# Shaping a nanobody against YafP

YafP is a putative acetyltransferase from Nostocaceae, and the sequence here may be one domain of it. The site spans helices, strands and loops, mixing nonpolar and charged side chains.

Target sequence: MSEIVKSNIKVRCCLPSDAESVLKVHRAAIHGTASSCYPKEIIQDWASPITPSKIKAFADNTVIGEETRIVAEINGQIVGFGAIVVSNSELRAVYVSPSFGRSGVGTAILQELERLAHERGLSELHLNASLNAEPFYQVNGYINEGFEEHILRSGRKMPSVRMRKKL

Starting binder, a 121-residue nanobody: EVQLVESGGGVVQPGRSLRLSCAASGFTISRERMHWVRQAPGKGLEWIGNIGRYGRTNYNPSLKSLVTISRDDSTNTLYLQMNSLRAEDTAIYYCAREDPLGLILREFDYWGKGTLVTVSS

All structures and outcomes below are computed predictions, plausible but untested by experiment. Numbering runs sequentially along each chain, without an antibody scheme. Mutations are always in the binder, and each variant is made from the running best and compared with it.

## 1. Y54->F

Y54, in the binder's CDR2 loop, rests against target H126. What does removing its hydroxyl do?

The modelled interface improves, and this variant becomes the running best. F54 keeps target H126 and adds E90, L127 and R162, suggesting that the less polar ring settles more closely against these strands.

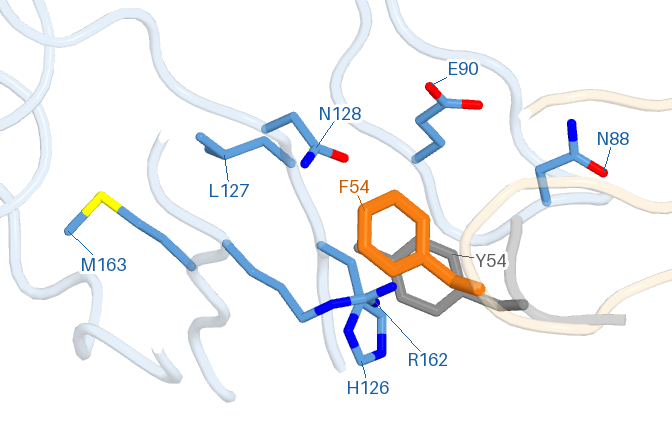
Y54->F near target E90, H126, L127 and R162, with the old side chain gray, the new one orange and target residues blue. The close-ups each come from a single predicted structure, whose polar contacts are dashed; the discussion ignores those that don't recur across predictions.

## 2. L101->S

In CDR3, L101 lies against target D45, W46, L152 and M158. How does a small, polar serine fare here?

It is predicted to destabilize the complex greatly, so leucine stays. The binder can no longer be placed reliably, probably because serine is too short to cover this largely nonpolar patch.

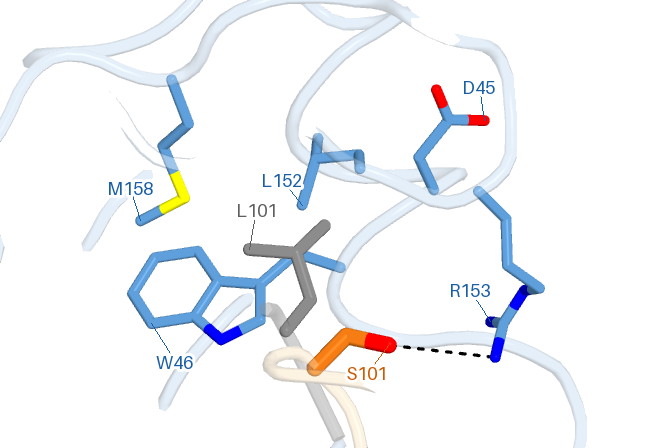
L101->S beside target D45, W46, L152 and M158.

## 3. E32->R

E32 in CDR1 hydrogen-bonds to target H150. What follows from reversing its charge?

The variant is far inferior by the score and is dropped. No dependable binding arrangement emerges. Arginine is longer and cannot accept a hydrogen bond as glutamate can, which may explain the loss.

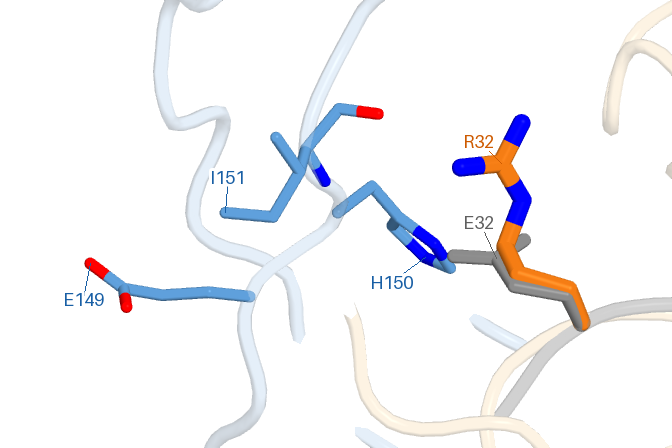
E32->R, laid onto the earlier design's pose, near target E149, H150 and I151.

## 4. E32->T

What if that same partner of target H150 becomes a neutral threonine?

The modelled interface deteriorates sharply, and E32 stays. The binder's position is again uncertain. Since threonine adds no positive charge, the two results suggest that glutamate's reach or negative charge matters.

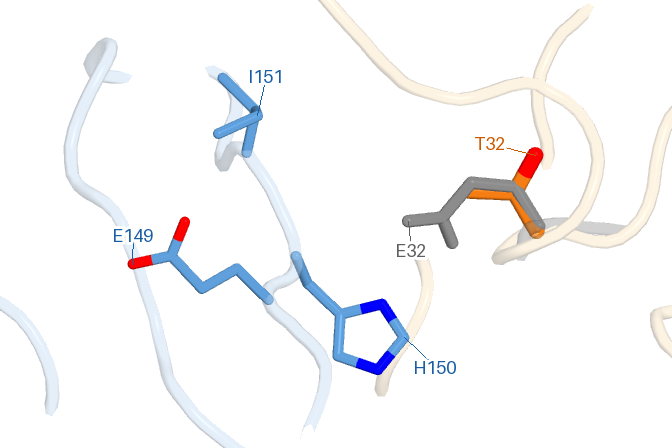
E32->T, laid onto the earlier design's pose, beside target H150 and its neighbours.

## 5. R31->E + N58->D + E107->T

R31 in CDR1 forms a salt bridge with target E148 and sits near target R162. N58 in CDR2 hydrogen-bonds to target S87 and N88, while E107 in CDR3 pairs with target K54. How does redistributing these charges play out?

The combination is predicted to destabilize the complex severely and is discarded. The model finds no convincing placement. Breaking the salt bridges and setting an acid beside target E148 could both contribute, but no mutation is isolated.

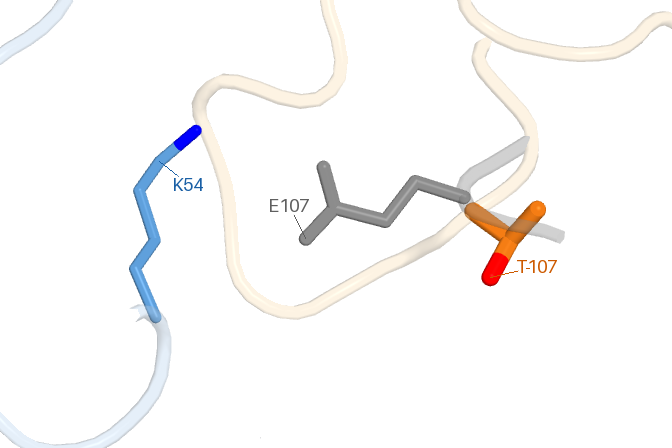
E107->T, laid onto the earlier design's pose, with target K54.

## 6. G102->S

G102 in CDR3 only grazes target R92. What comes of giving it a side chain?

This variant is superior by the score and becomes the running best. S102 makes equally faint contact, so the contacts do not explain the gain. Serine may restrict the loop's flexibility.

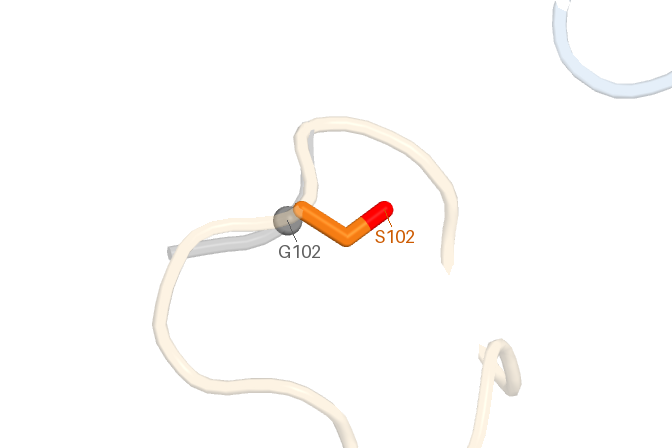
G102->S, with no target residue close enough to draw.

## 7. R53->D + L101->W + E107->Q

R53 in CDR2 and E107 form salt bridges with target E90 and K54 respectively, and L101 covers the target's W46 and M158 patch. What happens when all three change?

The modelled interface deteriorates greatly, leaving the running best in place. D53 pairs with target R162 instead, W101 spreads toward target N128, S130 and S160, and Q107 has no lasting partner. The bulky ring or the lost original salt bridges may outweigh the new contacts.

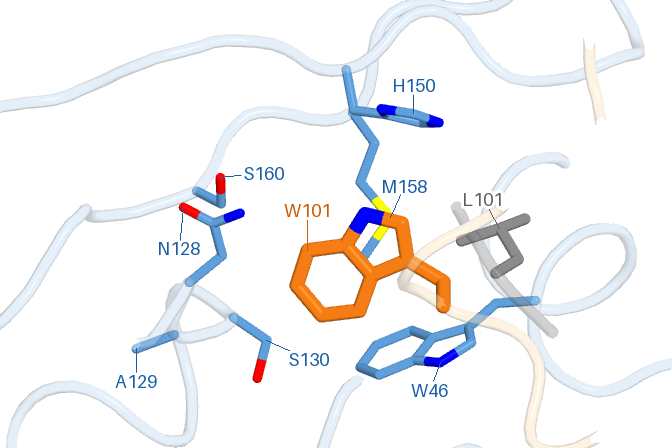
L101->W among target W46, N128, S130, H150, M158 and S160.

## 8. L101->F

Phenylalanine is nonpolar, like the leucine touching target D45, W46, L152 and M158. How does this swap alone fare?

By the score it is far inferior, and it is set aside. F101 keeps target W46 and M158 but reaches toward N128, A129 and S130. The binder shifts, and its R31 loses the salt bridge to target E148. A rigid ring apparently fits only at the expense of contacts elsewhere.

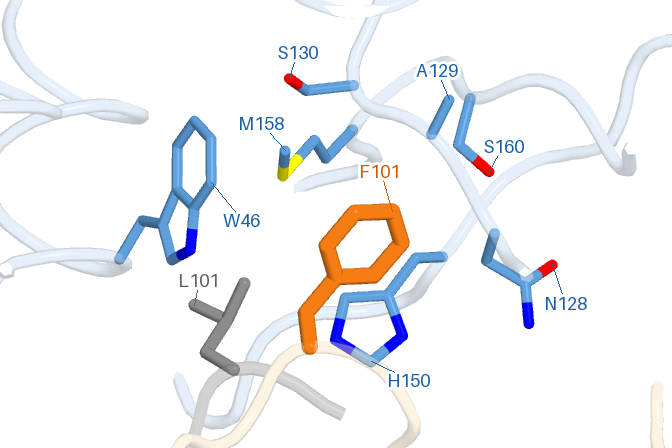
L101->F among target W46, N128, A129, S130 and M158.

## 9. R106->Y

R106 in CDR3 makes a salt bridge with target E66. What does an uncharged aromatic do in its place?

It is predicted to destabilize the complex, so arginine remains. Y106 leans on target V63 and I64, while binder L105 loses touch with target E66. The added nonpolar contact seems not to repay these losses.

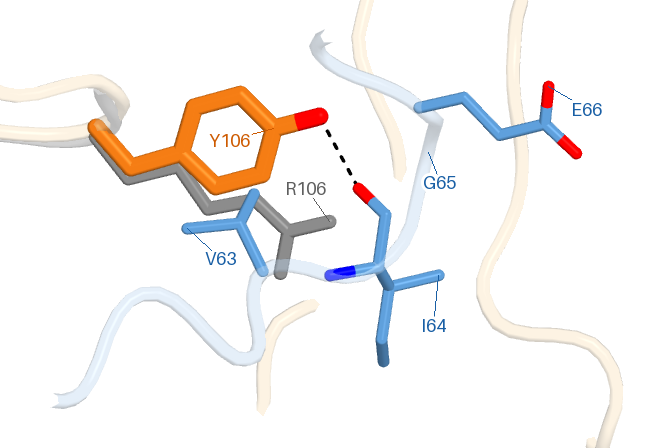
R106->Y near target V63, I64 and E66.

## 10. R97->F

At the base of CDR3, R97 hydrogen-bonds to the backbone of target I151. How does phenylalanine compare?

The modelled interface deteriorates markedly, and R97 is retained. No trustworthy pose remains. The ring cannot donate that hydrogen bond, which may help to anchor the loop.

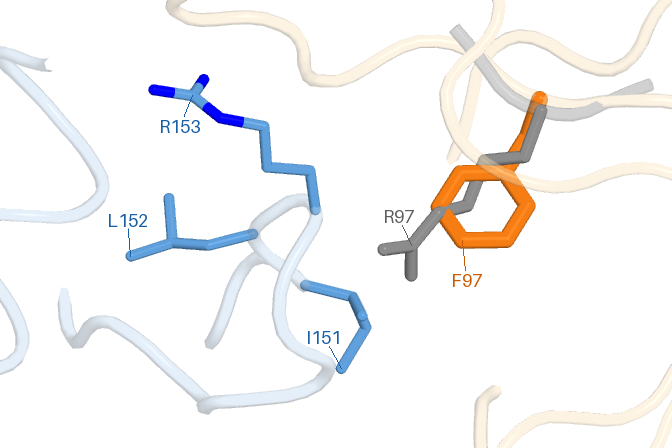
R97->F beside target I151, L152 and R153.

## 11. F54->K + I104->D + L105->W

F54 sits on the target's H126 patch. In CDR3, I104 touches target K54, A57 and F58, while L105 touches target E66, E67 and R92 and bonds through its backbone to target N61. What do two new charges and a larger ring bring?

The variant is far inferior by the score and is not kept. Its placement is unresolved. Burying charges or crowding the loop could be responsible, though the effects cannot be separated.

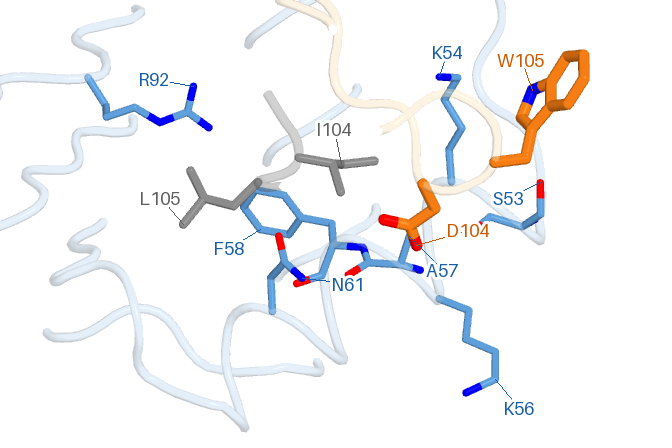
I104->D + L105->W, laid onto the earlier design's pose, near target K54, A57, F58, N61 and R92.

## 12. R33->Y + L103->I + R106->G

R33 in CDR1 pairs with target E90 but lies against the like-charged target R92. L103 in CDR3 nestles among target H26, F58, F81 and Y95, and R106 pairs with target E66. What is the net effect of replacing them?

The score is about level, so the running best stands. Y33 hydrogen-bonds to target N88 and E90, I103 keeps the pocket except for target Y95, and G106 merely brushes target V63. Relief of charge repulsion may offset the lost salt bridges.

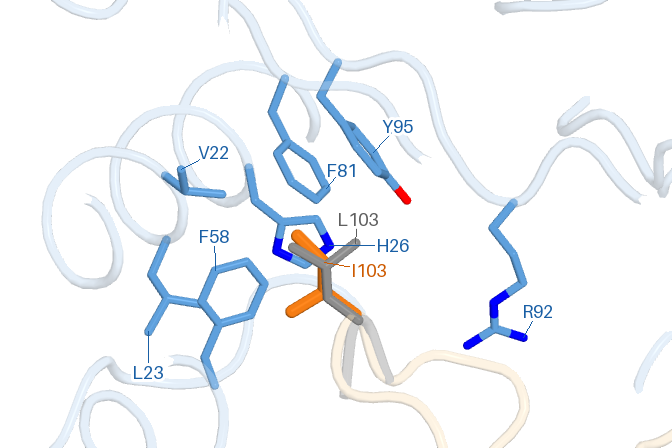
L103->I among target H26, F58, F81 and Y95.

## 13. I104->Y + D109->W

I104 rests on target K54, A57 and F58. D109, also in CDR3, touches target R153 and bonds to it through the backbone. How are two large aromatics received?

Together they are predicted to destabilize the complex strongly, and neither is carried forward. The model cannot settle on a pose. Crowding is a plausible cause, as is removing an acid beside target R153.

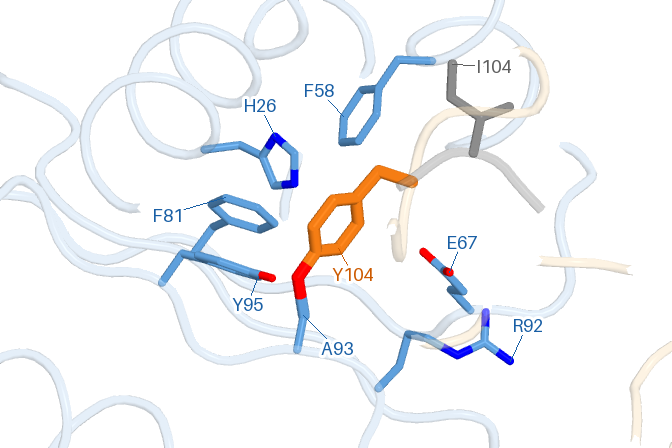
I104->Y with target H26, F58, E67, F81, R92 and Y95.

## 14. R31->S + L103->I + L105->P

R31 pairs with target E148 near the positive target R162, L103 fills the aromatic pocket, and L105 lies along target E66, E67 and R92. Where does this combination lead?

The modelled interface improves, giving a new running best. S31 hydrogen-bonds to target E148, I103 contacts target H26, F58, F81 and Y95, and P105 adds packing against target N61. Less repulsion and a stiffer loop may both help, but the credit belongs to the set.

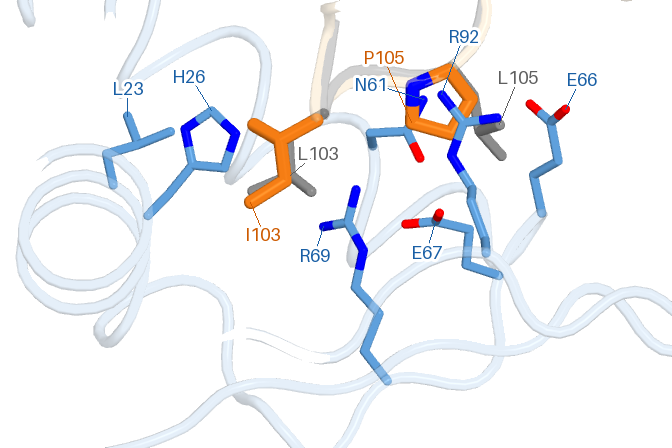
L103->I + L105->P near target H26, N61, E66, E67 and R92.

## 15. R33->Y + R56->G

R33 still pairs with target E90 beside target R92, and R56 in CDR2 contacts target N88 and S89. What results from replacing both arginines?

The pair is predicted to stabilize the complex and joins the running best. Y33 hydrogen-bonds to target N88 and E90 and lies against target R92. The backbones of binder G56 and F54 also bond to target N88. Tyrosine plausibly removes repulsion while glycine lets CDR2 approach, although neither is tested alone.

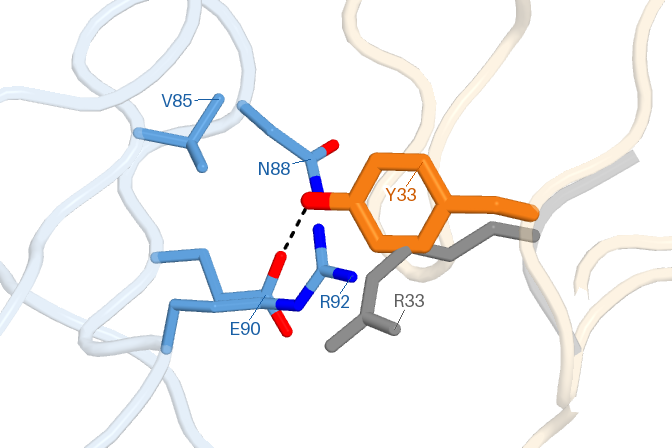
R33->Y beside target V85, N88, E90 and R92.

## 16. S31->R + N58->S + P105->L

S31 and N58 hydrogen-bond to target E148 and S87 respectively, and P105 touches target N61 and E67. What happens when two starting residues return and position 58 shrinks?

The score hardly moves, and the running best is unchanged. R31 touches target E148, while S58 and L105 preserve their predecessors' contacts. These positions appear tolerant, so S31 and P105 may not be essential to the earlier gain.

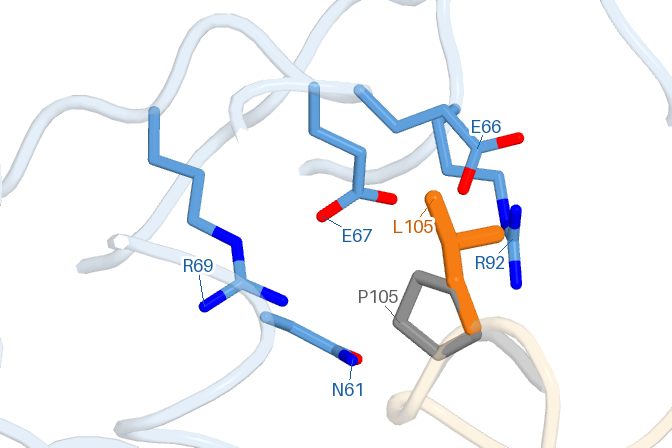
P105->L near target N61, E66 and E67.

## 17. L101->K

L101 still contacts target D45, W46, L152 and M158. How does a long, charged lysine fare?

Predicted stability is about the same, and leucine is kept. K101 retains target W46 and M158, while binder I103 loses target Y95. Lysine's flexible hydrocarbon stem probably stands in for leucine in a way that short serine and rigid rings cannot.

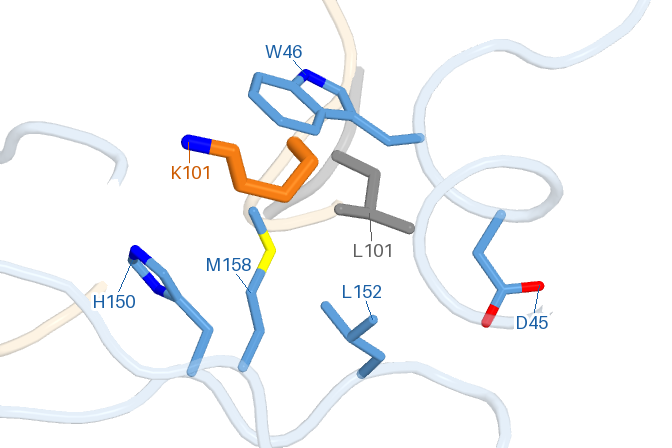
L101->K among target D45, W46, L152 and M158.

## What this target wants

The overall best is variant 15, far superior to the start by the score and with a confidently modelled interface. It carries R31->S + R33->Y + Y54->F + R56->G + G102->S + L103->I + L105->P.

Final sequence: EVQLVESGGGVVQPGRSLRLSCAASGFTISSEYMHWVRQAPGKGLEWIGNIGRFGGTNYNPSLKSLVTISRDDSTNTLYLQMNSLRAEDTAIYYCAREDPLSIIPREFDYWGKGTLVTVSS

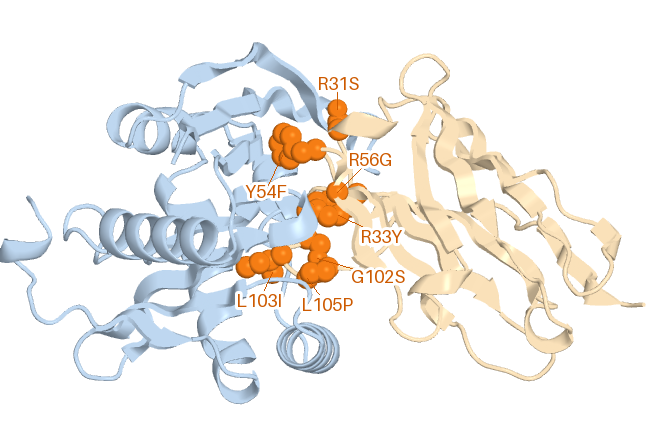
The final complex, with the target pale blue, the binder pale orange and side chains that differ from the start as orange spheres.

The predictions favor an aliphatic core in the binder's CDR3: leucine or a similarly long, flexible chain at 101 against target W46 and M158, I103 in the aromatic pocket, and I104 against target F58. Phenylalanine at binder position 54 and serine at 102 each help on their own.

Around that core, they favor polar anchors: binder E32 to target H150, binder R97 to the backbone of target I151, and binder R106 to target E66. Binder R53 and E98 also form salt bridges, with target E90 and R92. Binder Y33 and G56 are favored together near target N88, while binder positions 31, 58 and 105 allow some variety.

They disfavor serine or an aromatic ring at 101, and replacing E32, R97 or R106 with the residues tried singly. Combinations that reverse interface charges or put an acid or a large ring at 104 also fare poorly, though the blame there cannot be assigned to one mutation.